# Reading a nanobody interface on a DUF4160 domain protein, one substitution at a time

The target is a bacterial DUF4160 domain-containing protein, and the sequence shown may be only one domain of it. The binder is a nanobody. Residues are numbered sequentially along each chain as shown, not by an antibody scheme.

Target sequence: MPVVFEKDGYKFFFYSNDHRPVHVHVRHGDGEAVFDVEDGVELRESQSMKVNELSRAQRLAREHRQLIVEKWYEHLG

Starting nanobody: QVQLQESGGGLVQAGGSLRLSCAVSGIIFSRAAIYWYRQAPGKQRELVAIITKTLLTVYADSAKGRFTISRDNTKNTVYLQMDNLKPEDTAVYYCNAQIRDDDYWGQGTQVTVSS

Structure prediction before any mutation:
């Protein structure tokens, strides 16, 4: 499970067998979400994530989108 | 020129319903995720509902079971059906369209729920 980065209790990571489109998993507390990051940042999936947590996670993903994409191609591409 | 125009707000008695609309132009609407926010006086703006381009929906706990977000890509419009309204739902409601790394805001529509 490659961790891309962690901030404010939000952990952004990949599973080792993830496939395109380019996306990132985020975990905060008991919740998890998936964002597509290939063309901007868009919520794909959400489980047990409050809307405020999703808003913050999306902001963090937008701020670190280039890093997420670079790490994707390093680990999974 | 991207424009988001909310409509459908107004004064309604508790227990009543309103349907908000957000008409969007100037972007490829079918590629945007649409968010409804609200802000009551003296409070922080809060996210109420999300609908993605693939029709995934997410609701705040305060909205679950009472509000329904939907979209019509042929009319470039997103809707928020609000049922069983409570005075606590009184706020200015804003739509927000997000595409790529850009986000766009409407000017808001006032919803007032009287007891």
């Amino acid at each position: 499970m490659p961790v891309v980065f962690e901030k404010d209790g939000y952990k952004f990571f990949f599973y080792s067998n993830d496939h395109r489109p380019v996306h990132v998993h985020v975990r905060h507390g008991d919740g998890e979400a998936v964002f597509d990051v290939e063309d901007g940042v868009e919520l794909r999936e959400s489980q047990s994530m409050k809307v405020n947590e999703l808003s913050r996670a999306q902001r963090l993903a937008r701020e670190h989108r280039q890093l997420i994409v670079e790490k994707w191609y390093e680990h999974l591409g | 020129q991207v424009q988001l125009q909310e409509s459908g707000g107004g004064l309604v008695q508790a227990g009543g319903s309103l349907r908000l609309s957000c008409a969007v132009s100037g972007i490829i609407f079918s590629r945007a995720a649409i968010y409804w926010y609200r802000q009551a006086p003296g409070k922080q703006r809060e996210l109420v509902a999300i609908i993605t381009k693939t029709l995934l929906t997410v609701y705040a706990d305060s909205a679950k079971g009472r509000f329904t977000i939907s979209r019509d890509n042929t009319k470039n419009t997103v809707y928020l059906q609000m049922d069983n309204l409570k005075p606590e739902d009184t706020a200015v409601y804003y739509c927000n369209a997000q595409i790529r790394d850009d986000d766009y805001w409407g000017q808001g529509t006032q919803v007032t729920v009287s007891s």

Every structure and every binding outcome described here is computed; nothing has been measured, and whether any of these designs really binds is unknown.

The site on the target combines a strand (E42, L43, R44, E45, S46), a helix (V51, L54, S55, Q58, R62) and nearby loops (D39, G40, V41, M49, K50). It offers a greasy patch, L43, V51 and L54, ringed by charges: acidic D39, E42 and E45, basic R44, K50 and R62.

In the starting model, the nanobody's CDR2 covers the strand and the greasy patch. L56 lies against L43, R44 and E45, T52 against L43, and V58 against L54, while K53 forms a salt bridge with E42. Framework residues L47 and A60 rest on V51, and D61 pairs with K50. Y35 in CDR1 hydrogen-bonds to Q58. In CDR3, Q98 hydrogen-bonds to Q58 and R62, R100 pairs with D39, and D103 pairs with R62.

Each trial changes the best design so far, called the parent sequence. The substitutions come first, so a reader can pause and guess.

1. Trial 1 is L56V, in CDR2. The predicted effect on target engagement is a plain reduction relative to the parent sequence, which stays as it was. In the parent, L56 packs against target residues L43, R44 and E45. The model finds no dependable placement for V56, so its new contacts can't be read. A likely reason is size: valine is shorter than leucine and has less surface to offer L43.

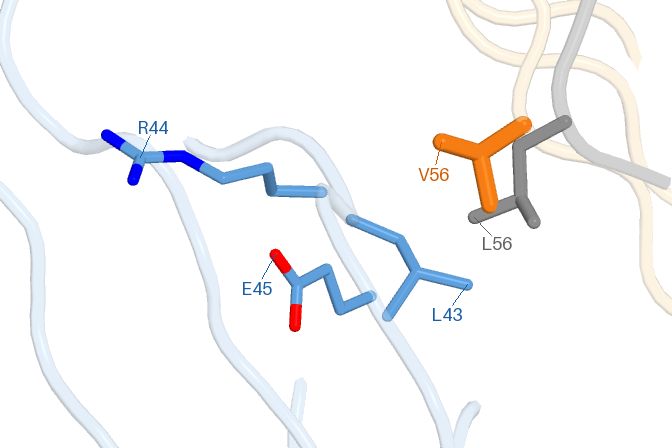
Close-up of L56V, with the old side chain in gray, the new one in orange and target residues L43, R44 and E45 in blue. Here and below, any dashes link polar atoms that lie close in one sampled model; the discussion ignores those that don't recur across predictions.

2. Trial 2 is K53N + L56M, both in CDR2. The double variant is predicted to be a poorer binder than the parent sequence, which is kept. Before the change, K53 pairs with the target's E42 and L56 covers L43, R44 and E45. Neither new side chain is placed reliably. Asparagine carries no charge, so losing the attraction to E42 may contribute, but the trial can't separate that from the effect of methionine.

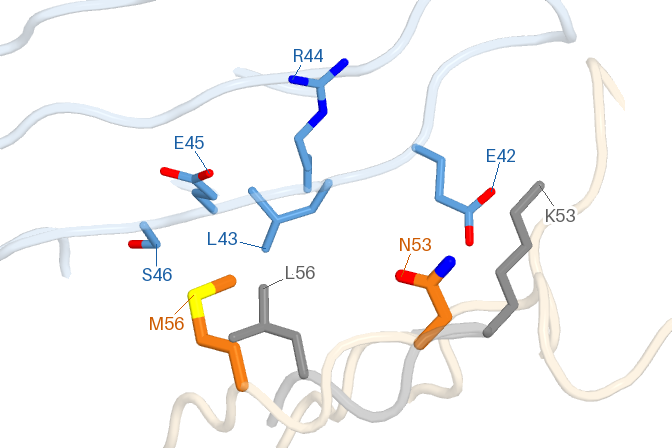
Close-up of K53N + L56M, with target residues E42, L43, R44, E45 and S46.

3. Trial 3 is I50V, in CDR2. It yields a binder expected to grip the target less firmly than the parent sequence does, so I50 remains. This isoleucine makes only light contact with the target's L43 and L54. The position of V50 is uncertain in the model. The swap removes a single methylene group, and the inference is that even this light greasy contact benefits from isoleucine's full size.

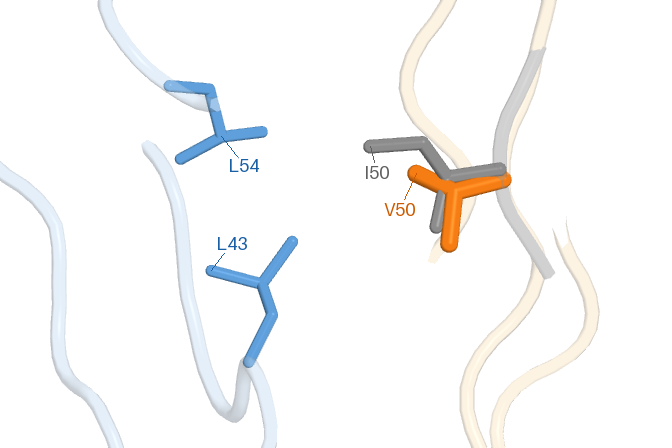
Close-up of I50V, with target residues L43 and L54.

4. Trial 4 is T52K + R100Y, one change in CDR2 and one in CDR3. Here is the call: predicted binding is down, and the parent sequence is unchanged. T52 had packed on the target's L43, and R100 had formed a salt bridge with D39. The model commits to no clear position for K52 or Y100. Tyrosine can't replace arginine's positive charge opposite D39, which may be part of the cost; the share due to lysine is unknown.

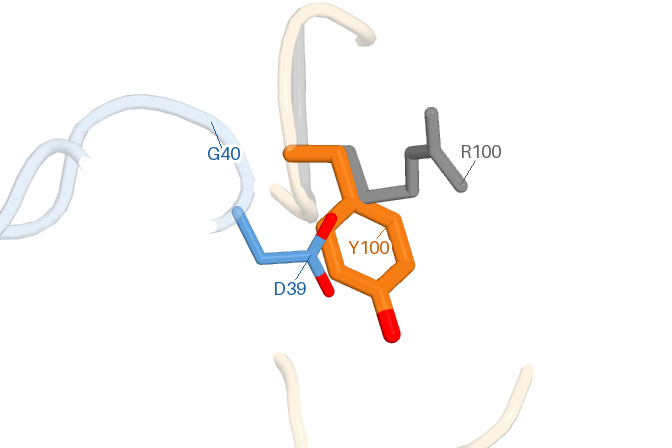
Close-up of R100Y from the T52K + R100Y variant, laid onto the earlier design's pose, with target residues D39 and G40.

5. Trial 5 is I50M + K53N, again in CDR2. What the pair does to predicted binding, relative to the parent sequence, is reduce it, and neither change is carried forward. I50 had brushed L43 and L54 on the target, while K53 had paired with E42. The modelled positions of M50 and N53 are too uncertain to interpret. As in trial 2, the lost positive charge opposite E42 is a plausible factor, though methionine may matter as well.

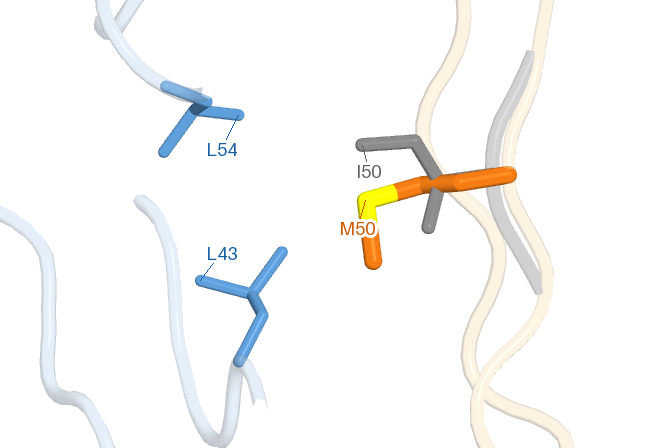
Close-up of I50M from the I50M + K53N variant, laid onto the earlier design's pose, with target residues L43 and L54.

6. Trial 6 is Y59F + D101H, in CDR2 and CDR3. In this variant, predicted recognition of the target is about equal to that of the parent sequence, which is retained. F59 grazes the target's V51 just as Y59 did. H101 gains packing on G40 and R65 and a hydrogen bond from its backbone to R62, but Q98 loses its own hydrogen bond to R62. The gains and the loss may roughly cancel.

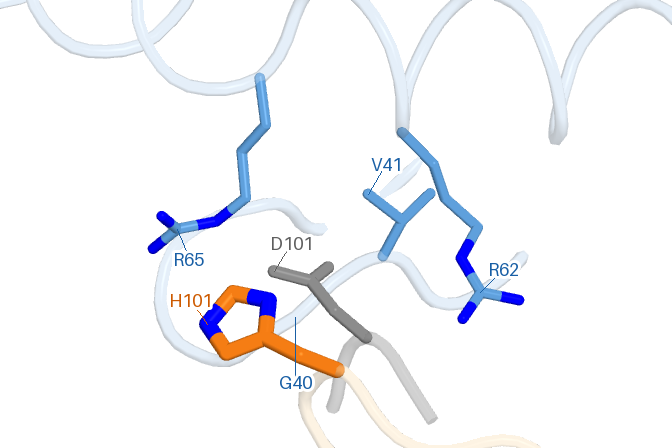
Close-up of D101H from the Y59F + D101H variant, with target residues G40, V41, R62 and R65.

7. Trial 7 is L56V + D101Q, in CDR2 and CDR3. The predicted effect on target engagement is a reduction relative to the parent sequence, so both original residues stay. L56 had packed on L43, R44 and E45, and D101 had sat lightly near G40, V41, R62 and R65. Neither replacement has a trustworthy placement. L56V was also predicted to be worse alone, so this result says little about glutamine, although it does give up a negative charge near two target arginines.

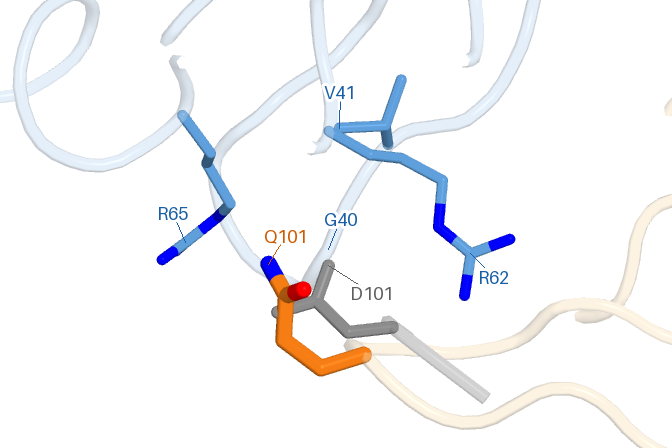
Close-up of D101Q from the L56V + D101Q variant, with target residues G40, V41, R62 and R65.

8. Trial 8 is R100G + D103E, both in CDR3. The variant is predicted to be a far better binder than the parent sequence, and both substitutions are carried forward. R100's salt bridge with the target's D39 disappears, but the backbone of G100 now hydrogen-bonds to E42 and R62. E103 keeps the salt bridge to R62 that D103 had made. Elsewhere, V58 gains packing on V51, while D101 packs on G40 and hydrogen-bonds to the backbone of V41. Glycine's lack of a side chain may allow the closer approach, but the two changes were not tested apart.

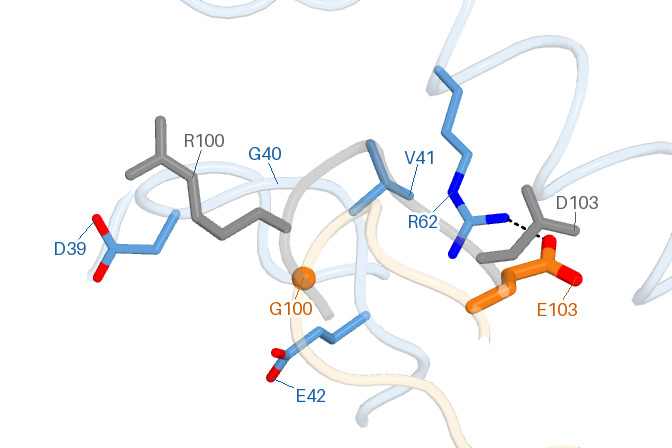
Close-up of R100G + D103E, with target residues D39, G40, V41, E42 and R62.

9. Trial 9 is L56I + Y59F, in CDR2. It yields a binder predicted to grip the target far less firmly than the new parent sequence, which is kept. In that parent, L56 packs on L43 and E45, and Y59 lightly touches V51. The model can't place either replacement with confidence. Isoleucine is as greasy as leucine but branches nearer the backbone, so shape may be the issue at position 56; the contribution of F59 remains open.

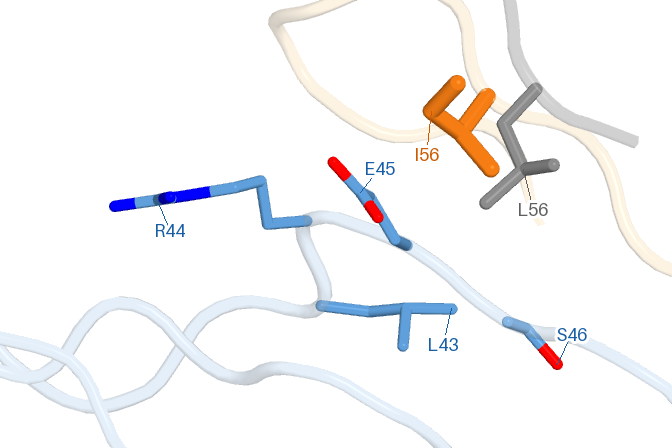
Close-up of L56I from the L56I + Y59F variant, with target residues L43, R44, E45 and S46.

10. Trial 10 is Y59S, in CDR2. Here is the call: predicted binding is essentially flat, and the parent sequence keeps its tyrosine. Y59 only grazes the target's V51, and S59 does the same. Exchanging a large aromatic side chain for a small polar one changes little, which suggests that the tyrosine ring was contributing little here.

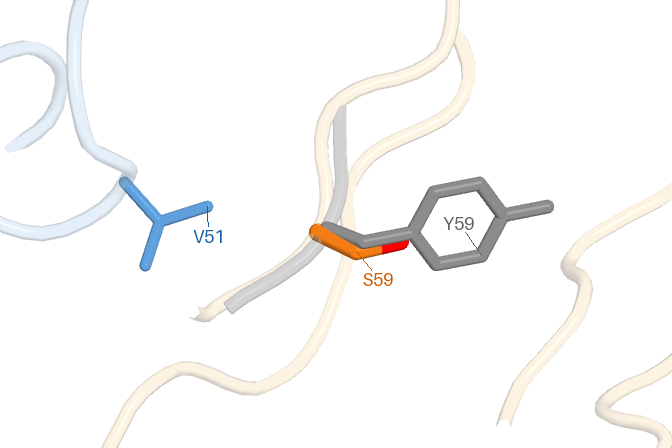
Close-up of Y59S, with target residue V51.

11. Trial 11 is K53R + G100K, in CDR2 and CDR3. What the pair does to predicted binding, relative to the parent sequence, is reduce it, and neither is adopted. R53 keeps the salt bridge with the target's E42 and adds packing on it. K100 gains a salt bridge with D39, but the backbone hydrogen bonds of G100 to E42 and R62 are lost, as is E103's salt bridge with R62. The new charge pairing apparently does not repay those losses.

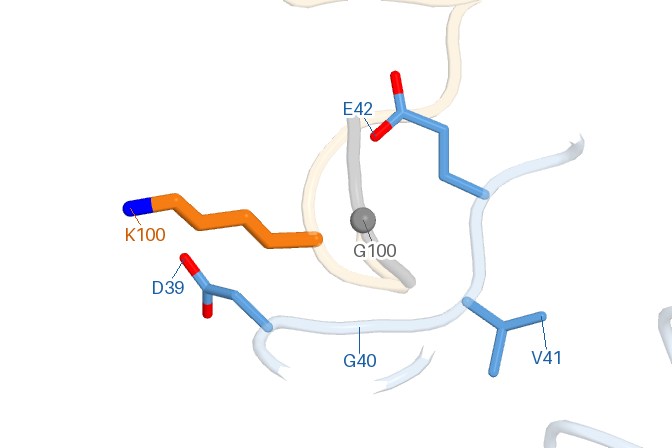
Close-up of G100K from the K53R + G100K variant, with target residues D39, G40, V41 and E42.

12. Trial 12 is L56D, in CDR2. In this variant, predicted recognition of the target is far poorer than in the parent sequence, which keeps L56. The leucine had packed on L43 and E45; D56 only skims R44, E45 and S46. I50 picks up packing on L43, but V58 loses V51 and D101 loses its packing on R62. A charged side chain is a poor substitute beside greasy L43, and the nearby E45 would be expected to repel it.

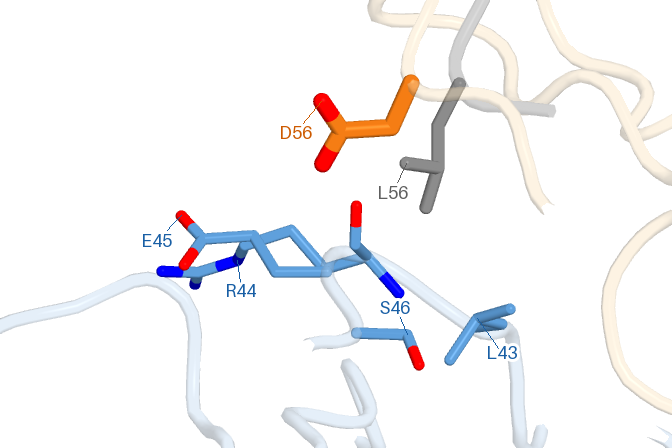
Close-up of L56D, with target residues L43, R44, E45 and S46.

13. Trial 13 is I28T + T54D, in CDR1 and CDR2. The predicted effect on target engagement is an improvement over the parent sequence, and both changes are carried forward. Position 28 has no steady contact with the target before or after. T54 had lightly touched R44, while D54 holds no steady contact at all. The contacts therefore don't explain the gain, and the trial can't assign it to either substitution.

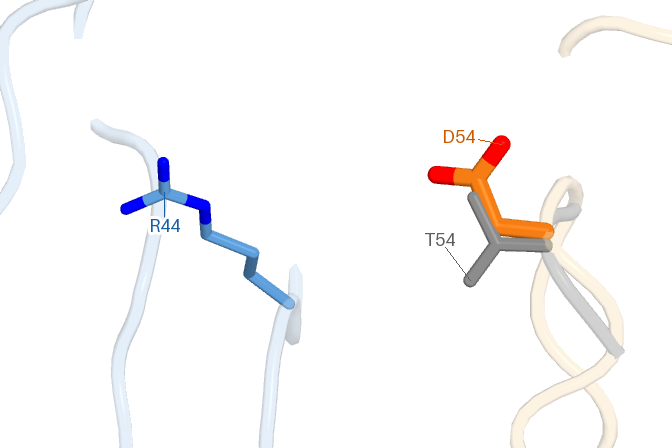
Close-up of T54D from the I28T + T54D variant, with target residue R44.

14. Trial 14 is Y59I, in CDR2. The variant is predicted to be a better binder than the parent sequence, so I59 is carried forward. The listed contact hardly changes: I59 lightly touches the target's V51, as Y59 did. One tentative reading is that a compact aliphatic side chain suits V51 better than an aromatic ring or a small polar group, but the contacts alone don't show it.

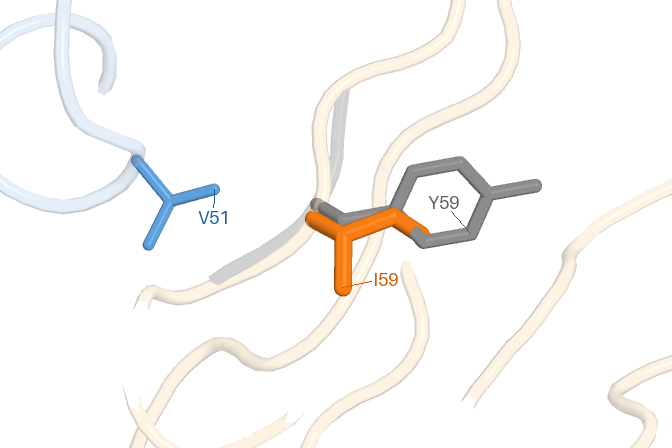
Close-up of Y59I, with target residue V51.

15. Trial 15 is V58P, in CDR2. It yields a binder expected to grip the target less firmly than the parent sequence, and V58 stays. The valine had packed on both V51 and L54; P58 reaches only L54. E103 also loses its salt bridge with R62. Proline's rigid ring may be unable to fill the same space between the two greasy target residues.

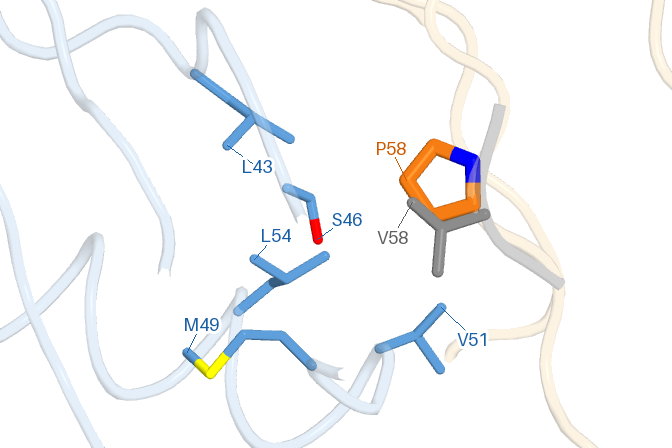
Close-up of V58P, with target residues L43, S46, M49, V51 and L54.

16. Trial 16 is I50Y, in CDR2. Here is the call: predicted binding is sharply down, and the parent sequence is unchanged. I50 had lightly touched V51 and L54, whereas Y50 packs on L43. T52 shifts its packing from L43 to E42, K53 gains a backbone hydrogen bond to E42, and Q98 packs on R62. Against that, L56 loses its packing on E45, and D61 loses its salt bridge with K50. The bulky ring probably crowds its neighbors out of a good arrangement.

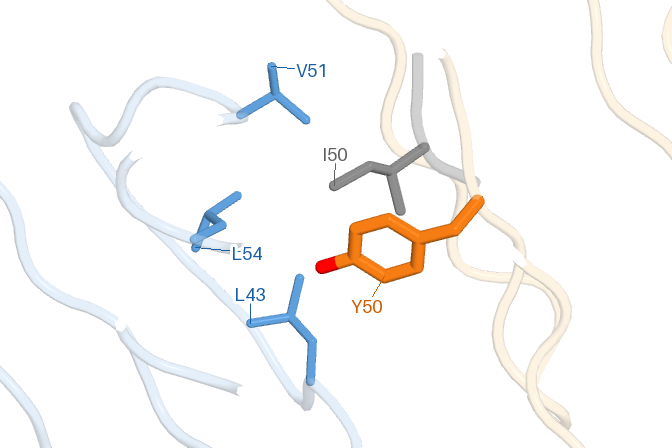
Close-up of I50Y, with target residues L43, V51 and L54.

17. Trial 17 is Y35A + G100Q, in CDR1 and CDR3. What this pair does to predicted binding, relative to the parent sequence, is reduce it by a wide margin, and both original residues are kept. Y35 had hydrogen-bonded to the target's Q58, and the backbone of G100 to E42 and R62. The model gives no clear view of either replacement. Alanine's side chain can't form the hydrogen bond to Q58, a likely part of the loss, but the trial doesn't isolate it from G100Q.

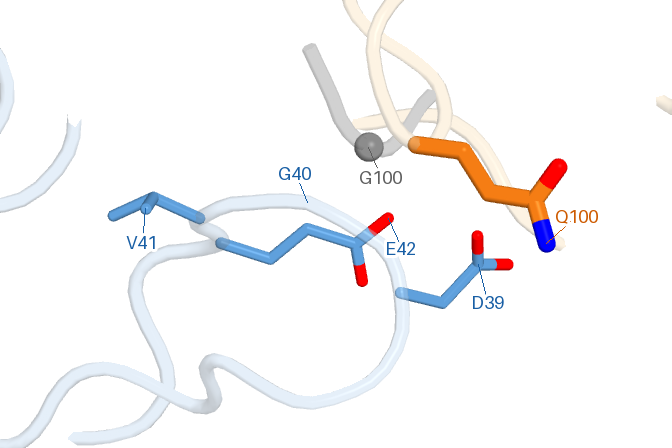
Close-up of G100Q from the Y35A + G100Q variant, laid onto the earlier design's pose, with target residues D39, G40, V41 and E42.

18. Trial 18 is I50F + I99R, in CDR2 and CDR3. In this variant, predicted recognition of the target is much poorer than in the parent sequence, which stands. F50 packs on L43, and R99 gains a salt bridge with D39. Yet Y35 loses its hydrogen bond to Q58, T52 moves from L43 to E42, and L56 loses E45. K53 gains a backbone hydrogen bond to E42, but D54 now sits near that same acidic residue. As with tyrosine, the larger ring at position 50 may disturb its surroundings, though I99R could share the blame.

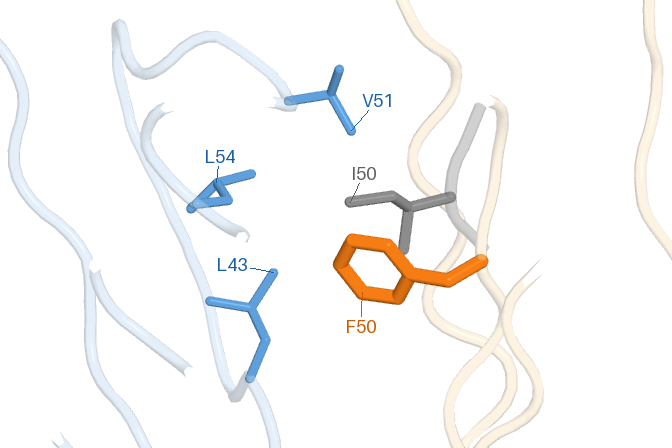
Close-up of I50F from the I50F + I99R variant, with target residues L43, V51 and L54.

19. Trial 19 is I99S + G100R, both in CDR3. The predicted effect on target engagement is a large reduction relative to the parent sequence, and neither change is kept. I99 had lightly touched the target's E42, while the backbone of G100 had hydrogen-bonded to E42 and R62. No reliable placement emerges for S99 or R100. Arginine's bulk may hinder the close backbone approach that glycine allows, but the loss of greasy I99 could also matter.

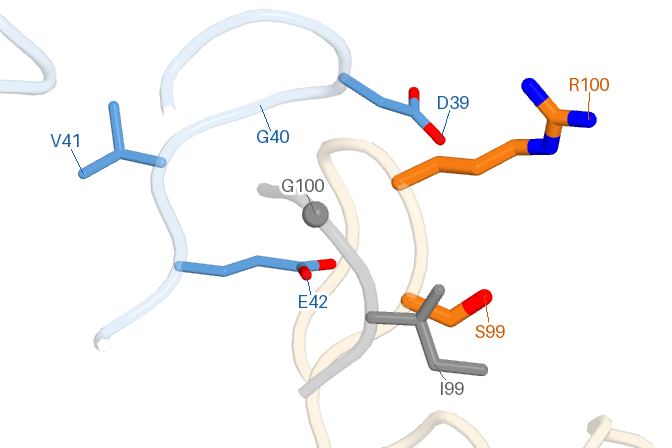
Close-up of I99S + G100R, laid onto the earlier design's pose, with target residues D39, G40, V41 and E42.

The best design overall is the one reached at trial 14, which carries I28T, T54D, Y59I, R100G and D103E. It is predicted to bind far better than the starting nanobody.

Final nanobody: QVQLQESGGGLVQAGGSLRLSCAVSGITFSRAAIYWYRQAPGKQRELVAIITKDLLTVIADSAKGRFTISRDNTKNTVYLQMDNLKPEDTAVYYCNAQIGDDEYWGQGTQVTVSS

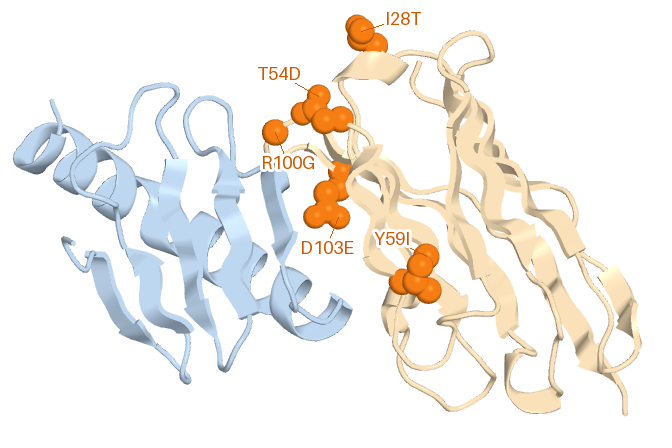
The whole final complex, with the target in pale blue, the nanobody in pale orange and the side chains that differ from the start as orange spheres.

What does this target want from a binder? The predictions favor a snug greasy center in CDR2. Position 56 wants leucine: valine and aspartate were each predicted worse alone, and methionine and isoleucine fared badly in pairs. Position 50 wants isoleucine, since both the smaller valine and the bulkier tyrosine cost predicted binding. Position 58 prefers valine to proline, keeping contact with V51 and L54. Position 59 is more tolerant, with isoleucine the best residue tried.

Around that center, charge should match the target. A positive residue at 53 suits E42; asparagine appeared only in losing pairs, and arginine kept the salt bridge. An acid at 103 pairs with R62, and D61 pairs with K50. Y35 supplies a hydrogen bond to Q58 that seems worth keeping, though its removal was tested only alongside another change.

In CDR3, the predictions favor glycine at 100, where the backbone itself meets E42 and R62. Lysine, glutamine and arginine there all lost ground, always with a partner substitution, so the case is strong but not isolated. The things to avoid are a charge against L43, large rings at position 50, and a new salt bridge to D39 bought at the expense of the contacts around E42 and R62.